# Nanobody edits against a helix-turn-helix DNA binding domain protein

A single tyrosine, set in a loop, is the only aromatic residue at the site examined here. The target, a helix-turn-helix DNA binding domain protein (possibly one domain of it), surrounds this ring with aliphatic side chains, polar loops and charged residues. All structures and changes in binding below were predicted by computation, and none was checked by measurement.

Target sequence: MTTATEPKDHGVFVKTTESKRGRWLSPNGLNGLRIHALRYTEADAHRVAKSIIDDPRNRQVRGAEARPLR

Starting nanobody: QVQLVESGGGLVQAGGSLTLSCVASGRTLSVNSEGWFRQAPGKEREFVAAISLIDGSTNYADSVKGRFTISRDDAKNTVYLQMNSLKPEETAVYYCAASHGVEPPTRAEDYNYWGQGTQVTVSS

Co-folded model of the target and the binder:
Amino acid sequence: MTTATEPKDHGVFVKTTESKRGRWLSPNGLNGLRIHALRYTEADAHRVAKSIIDDPRNRQVRGAEARPLR
Amino acid sequence: QVQLVESGGGLVQAGGSLTLSCVASGRTLSVNSEGWFRQAPGKEREFVAAISLIDGSTNYADSVKGRFTISRDDAKNTVYLQMNSLKPEETAVYYCAASHGVEPPTRAEDYNYWGQGTQVTVSS
């Protein structure tokens, strides 16, 4: 009955003190190229973005948000 | 970049208990789950347990349900595996692993970072 078919069509876009434009959360850190972004469902991307913002150890982070990858 | 260091392995008699620890260092923004795998000599690495660092949800291999408990202490960047009622066939090297997935994966190929392993030996 239940299927896990939600599309993984969102990434997490992170702005830092050294990158005003922001970059994509990627396997080895932040990358400017969308093609390298880790892919999440929309709901998971929001949860990951919130986790990044809420962690005080992420001192360089100024913002993080879920964004569509289309 | 992320380093995982296991500890707590050793020799224990069958029916005994042992707690493994996995300390993460060199933090990356993209780790969202941590898990434990084990590998006995001549066998493939096998899933044991995993926990989401986002919401605390867990997955366990059927062979360990009710006897093993995975937990975490975010302040110490540490994940624990409490192993009770140990059996001789659970003798193996136990590995900590970390993944980008929010839902804790159960397949080794879905884990991106691995520790060096800690030996657990369960004697009769």

Numbering is sequential along each chain, with no antibody scheme applied. Each round edited the parent, meaning the best design so far, and was compared with it.

## 1. Leu29→His/Asn32→Pro

When Leu29→His/Asn32→Pro was introduced into the parent, predicted binding declined. Both positions lie in CDR1, where Leu29 had rested against the target's Leu25 and Ile52, and Asn32 had hydrogen-bonded to its Tyr40. The variant could not be placed reliably. A polar ring among hydrocarbons or a proline restricting the backbone could each have been responsible, and neither edit was kept.

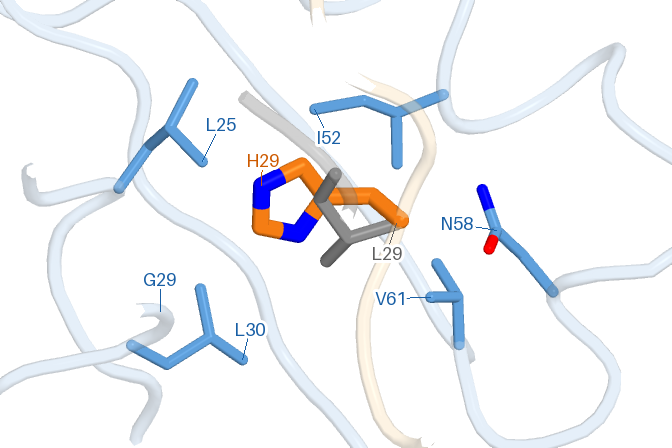
Leu29→His near the target's Leu25, Leu30 and Ile52, with the old side chain gray, the new one orange and target residues blue. These views use one predicted model apiece and draw its polar contacts as dashes; a bond that most other predictions lack is treated as absent in the text.

## 2. Arg27→Ser/Leu29→Ala

Applied to the parent, Arg27→Ser/Leu29→Ala was predicted to be neutral for binding. Arg27, in CDR1, had hydrogen-bonded to the target's Asn58 while lying against the like-charged Arg57. Serine instead met the target's Asn28 and bonded to its backbone. Ala29 only grazed Leu25 and Ile52, and the binder's Val102 lost touch with Tyr40. Relief of repulsion may have offset the thinner packing. The parent stayed.

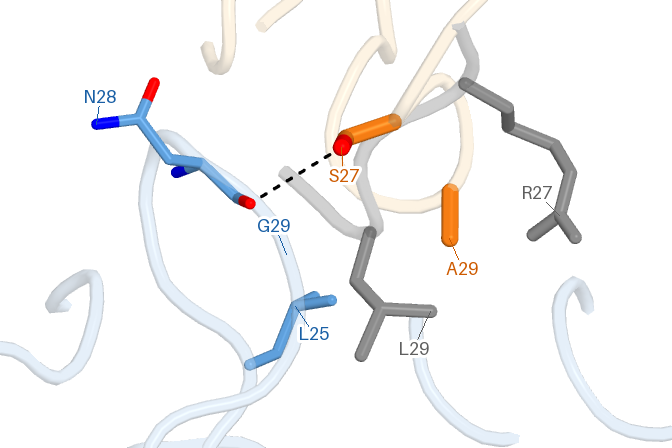
Arg27→Ser/Leu29→Ala with the target's Leu25, Asn28 and Gly29, the old binder laid onto the new pose.

## 3. Leu29→Glu

After Leu29→Glu, predicted binding was sharply reduced. No dependable pose emerged to replace leucine's contacts with the target's Leu25 and Ile52. A carboxylate is costly to strip of water, and these hydrocarbon neighbors probably offered nothing in return. The edit was dropped.

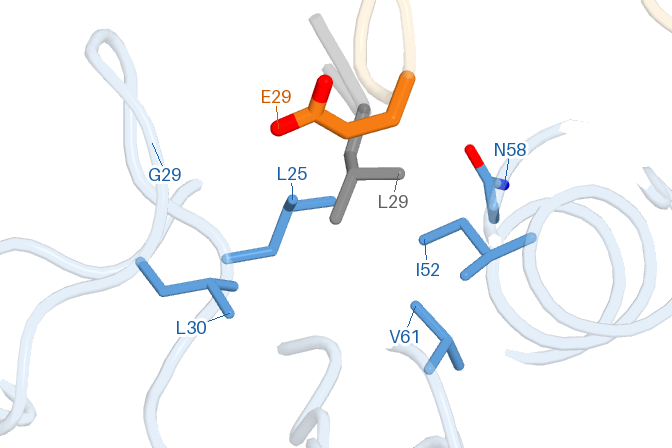
Leu29→Glu near the target's Leu25, Leu30 and Ile52, the variant laid onto the parent's pose.

## 4. Tyr113→Phe

With Tyr113→Phe in the parent, modelled binding held steady. This CDR3 tyrosine had hydrogen-bonded to the backbone of the target's Pro27, which phenylalanine, lacking the hydroxyl, merely brushed. The bond apparently contributed little, perhaps because water could replace it. The edit was not adopted.

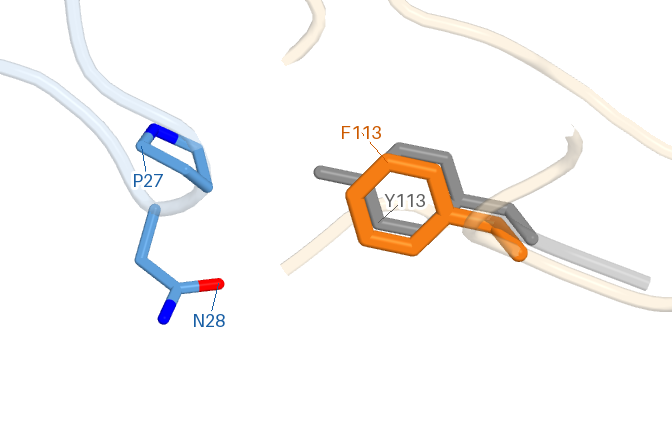
Tyr113→Phe beside the target's Pro27 and Asn28.

## 5. Ile54→Tyr

Ile54→Tyr was predicted to be highly detrimental to binding. Ile54, in CDR2, had leaned on Arg47 in a target helix, and the tyrosine variant had no trustworthy placement. The long, rigid ring may have been too bulky for that surface. Isoleucine was retained.

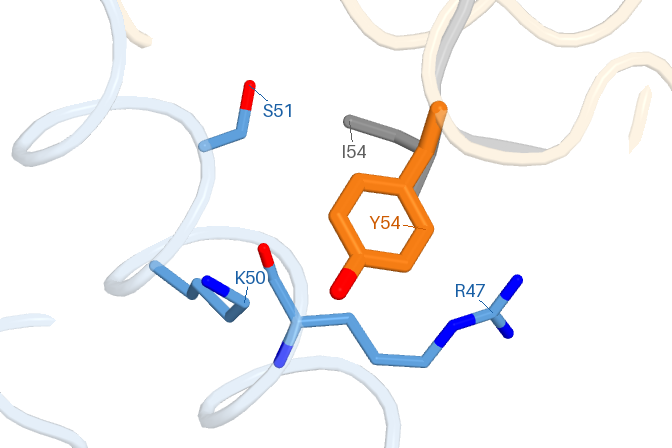
Ile54→Tyr near the target's Arg47, Lys50 and Ser51, the variant laid onto the parent's pose.

## 6. Arg27→Asn/Ile54→Leu

Computed binding after Arg27→Asn/Ile54→Leu was essentially unchanged. Asn27 gave up arginine's contacts with the target's Arg57 and Asn58, settling against Asn28 and Gly29 and bonding to the Asn28 backbone. Leu54 kept the contact with Arg47 and also reached Val48 and Ser51 along the helix. The wider contact brought no evident net gain, and the parent remained.

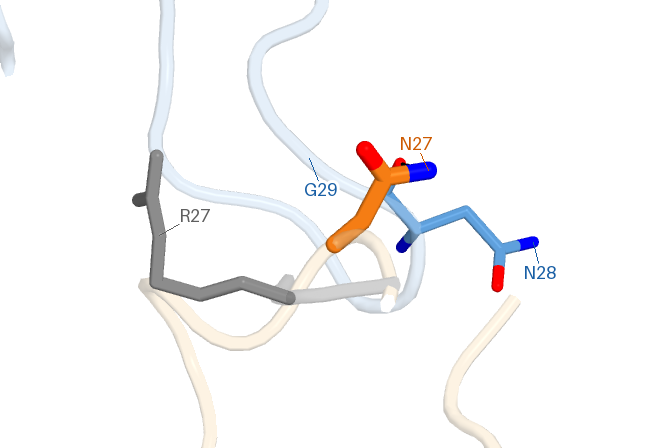
Arg27→Asn with the target's Asn28 and Gly29, the old binder laid onto the new pose.

## 7. Leu29→Trp/Asp55→Pro

When Leu29→Trp/Asp55→Pro entered the parent, predicted binding stayed about level. Tryptophan exchanged the target's Leu25 and Ile52 for Val14, Leu30, Asn58, Gln60 and Val61, and hydrogen-bonded to Asn58. Proline removed the salt bridge between CDR2's Asp55 and the target's Arg47 and made no lasting contact of its own.

The binder's Ile54 also gained Val48 and Ser51, while its framework Asn77 lost a hydrogen bond to Arg57. Gains and losses may have cancelled, but position 29 could evidently hold a large, mostly nonpolar ring. Neither edit was carried forward.

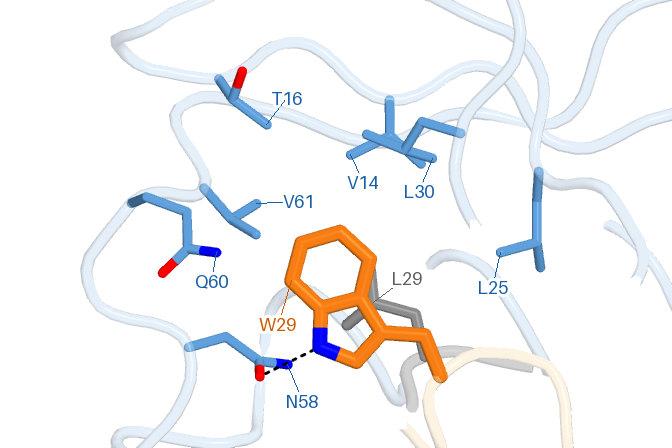
Leu29→Trp among the target's Val14, Leu30, Asn58, Gln60 and Val61.

## 8. Leu29→His/Ser30→Val

Applied to this binder, Leu29→His/Ser30→Val was predicted to weaken binding. Both original CDR1 residues had touched the target's Leu25, and the variant's pose was too uncertain to read. Histidine at 29 was shared with round 1, which cast suspicion on it, although it was never tested alone. The pair was discarded.

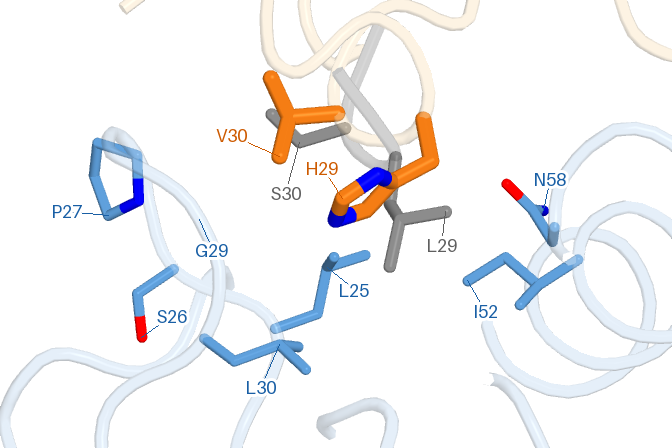
Leu29→His/Ser30→Val near the target's Leu25, Ser26, Pro27 and Ile52.

## 9. Ser30→Asn

Following Ser30→Asn, predicted binding improved. Asparagine preserved serine's contact with the target's Leu25 and added hydrogen bonds to the backbone of Ser26 and Pro27. Its longer reach and amide group probably suited the available backbone of this loop. This variant became the parent.

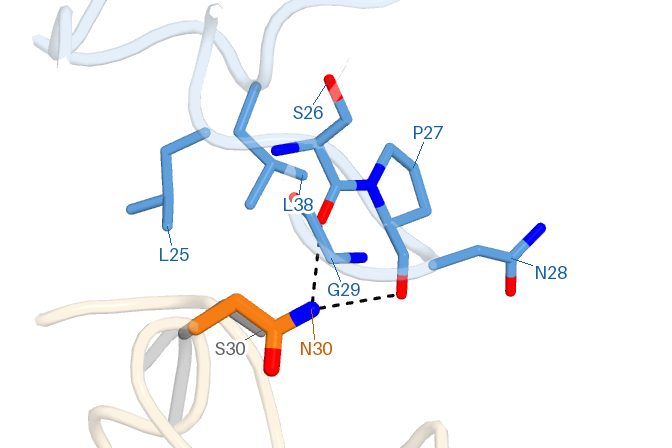
Ser30→Asn beside the target's Leu25, Ser26 and Pro27.

## 10. Asn32→Met/Asp55→Thr

When Asn32→Met/Asp55→Thr was introduced, modelled binding strengthened. Position 32 traded its hydrogen bond to the target's Tyr40 for packing against Val48, a natural partner for flexible, nonpolar methionine. Thr55 lost the salt bridge and scarcely reached Arg47. The binder's Leu29 also gained packing in the patch formed by the target's Leu25 and Leu30.

Added hydrophobic contact may have outweighed the lost polar interactions, though the separate contributions of the edits were unresolved. Both were carried forward.

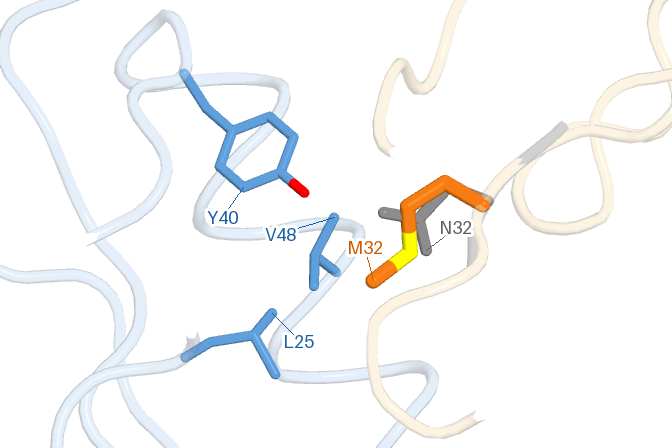
Asn32→Met with the target's Leu25, Tyr40 and Val48.

## 11. Asn30→His

Asn30→His was predicted to be detrimental to binding. Histidine lay against the target's Leu25, Pro27 and Gly29 and kept the backbone bond to Pro27, but lost the one to Ser26. The ring apparently matched the loop's bonding geometry less well than the amide, despite touching more of it. Asn30 stayed.

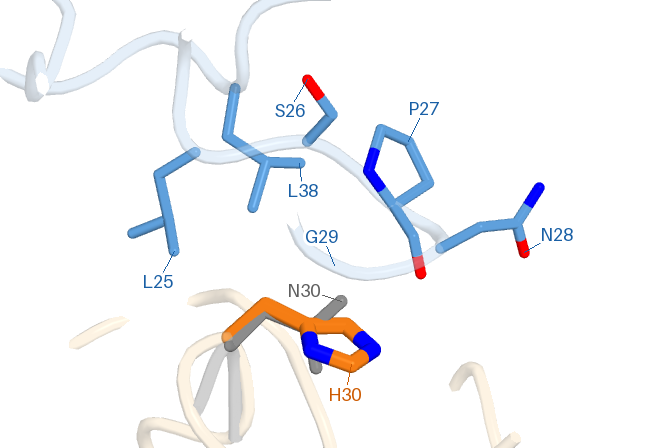
Asn30→His beside the target's Leu25, Ser26, Pro27 and Gly29.

## 12. His100→Leu/Val102→Leu

Predicted binding after His100→Leu/Val102→Leu was much reduced. In CDR3, His100 had sat against the target's Pro27 and Leu38 and formed a backbone hydrogen bond with Tyr40, while Val102 had met Tyr40 and Asp44. The variant yielded no credible pose. Shape may have mattered more here than hydrophobicity, but the loss could not be assigned to either leucine. Both were dropped.

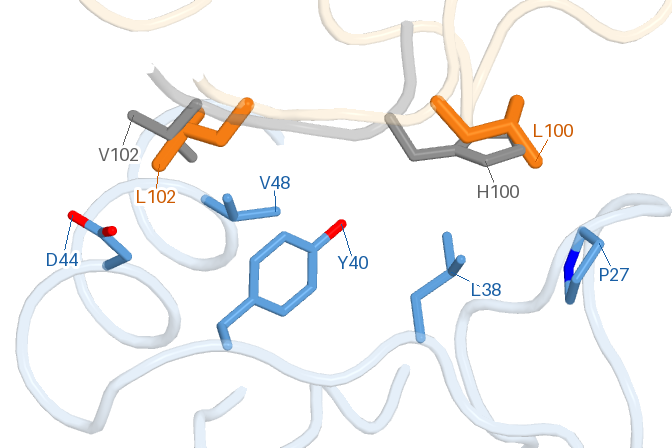
His100→Leu/Val102→Leu near the target's Pro27, Leu38, Tyr40 and Asp44.

## 13. Leu29→Pro

With Leu29→Pro in the parent, computed binding fell steeply. Leucine had been nestled against the target's Leu25, Leu30 and Ile52, whereas the proline variant could not be positioned with confidence. Since alanine had been tolerated in round 2, distortion of the CDR1 backbone seemed likelier than lost bulk alone. Leucine was kept.

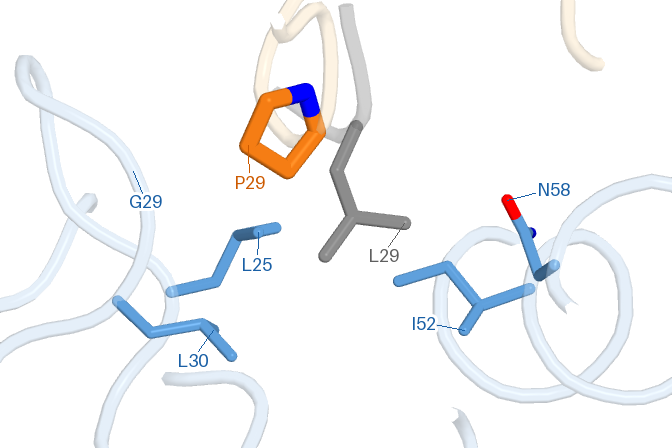
Leu29→Pro near the target's Leu25, Leu30 and Ile52, the variant laid onto the parent's pose.

## 14. Leu29→Met/Ile54→Arg

Applied to the parent, Leu29→Met/Ile54→Arg was predicted to harm binding severely. Met29 held the target's Leu25 and Ile52 but lost Leu30. Arg54 still lay on Arg47 and added packing and a hydrogen bond with Ser51, while the binder's Thr55 closed onto Arg47. These contacts did not account for so large a drop. Repulsion between the arginines was plausible, but methionine could not be cleared, and neither edit survived.

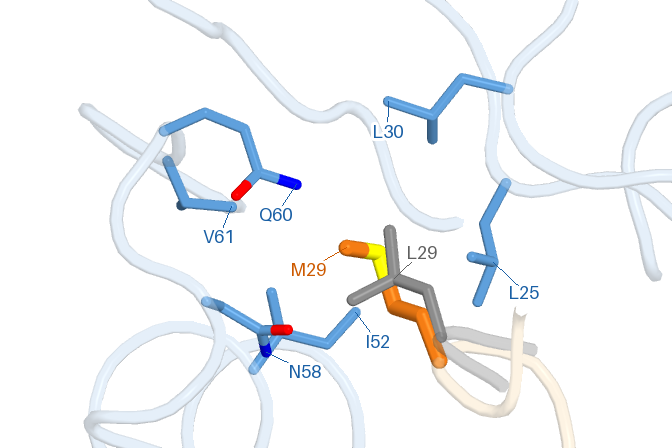
Leu29→Met among the target's Leu25, Leu30 and Ile52.

## 15. Ile54→Val/Tyr113→Phe

After Ile54→Val/Tyr113→Phe, predicted binding was improved. Valine kept the contact with the target's Arg47 and added Ser51, perhaps because a shorter side chain sat closer to the helix. Phe113 again lost the backbone bond to Pro27 and only skimmed that residue. Its neutrality in round 4 pointed toward valine as the contributor, although that test used an earlier parent. Both edits were adopted.

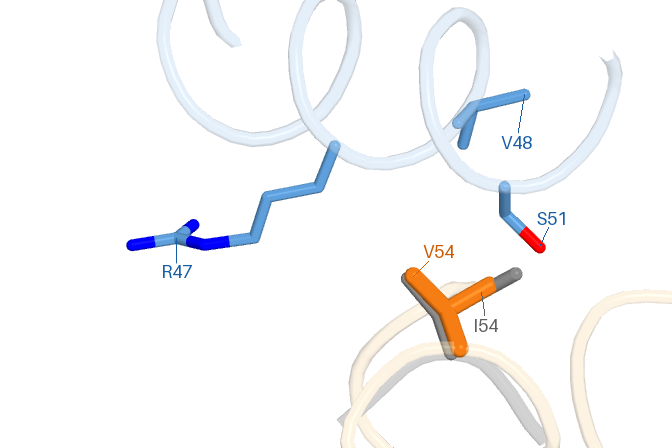
Ile54→Val against the target's Arg47, Val48 and Ser51.

## 16. Arg27→Asn/Gly101→Gln

When Arg27→Asn/Gly101→Gln was introduced into the parent, predicted binding rose. Arg27 had by then no persistent target contact, and asparagine only grazed the target's Gly29. Position 101, in CDR3, made no stable contact as either glycine or glutamine. The contacts therefore left the gain unexplained, though less positive charge or a stiffer CDR3 might have helped. Both edits were kept.

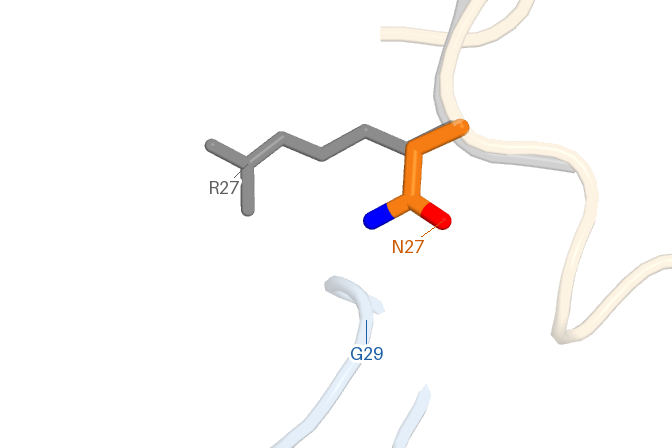
Arg27→Asn beside the target's Gly29.

## The resulting design and what the target favors

Round 16 gave the best design, which had a confidently modelled interface and was predicted to bind far better than the start. It carried Arg27→Asn/Ser30→Asn/Asn32→Met/Ile54→Val/Asp55→Thr/Gly101→Gln/Tyr113→Phe.

Final nanobody: QVQLVESGGGLVQAGGSLTLSCVASGNTLNVMSEGWFRQAPGKEREFVAAISLVTGSTNYADSVKGRFTISRDDAKNTVYLQMNSLKPEETAVYYCAASHQVEPPTRAEDYNFWGQGTQVTVSS

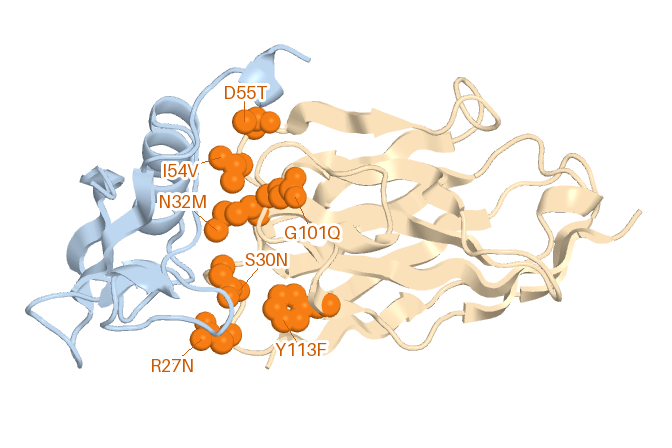
The whole final complex, with the target pale blue, the binder pale orange and side chains that differ from the start as orange spheres.

The predictions favored a CDR1 combining hydrophobic packing with backbone recognition: leucine at 29 against the target's Leu25, Leu30 and Ile52, asparagine at 30 bonding to the Ser26 and Pro27 backbone, and methionine at 32 on Val48. In CDR2, they favored a compact aliphatic residue at 54 against the target's Arg47, Val48 and Ser51. The binder's His100 and Val102 held the region around Tyr40, and its framework Asp74 and Asn77 hydrogen-bonded to Arg57, the former through a backbone bond. The original polar interactions of binder positions 27, 32, 55 and 113 appeared dispensable.

The predictions argued against glutamate or proline at binder position 29, histidine at 30 and tyrosine at 54. On evidence from paired edits only, they also disfavored histidine at 29, arginine at 54, and replacing His100 and Val102 together with leucine.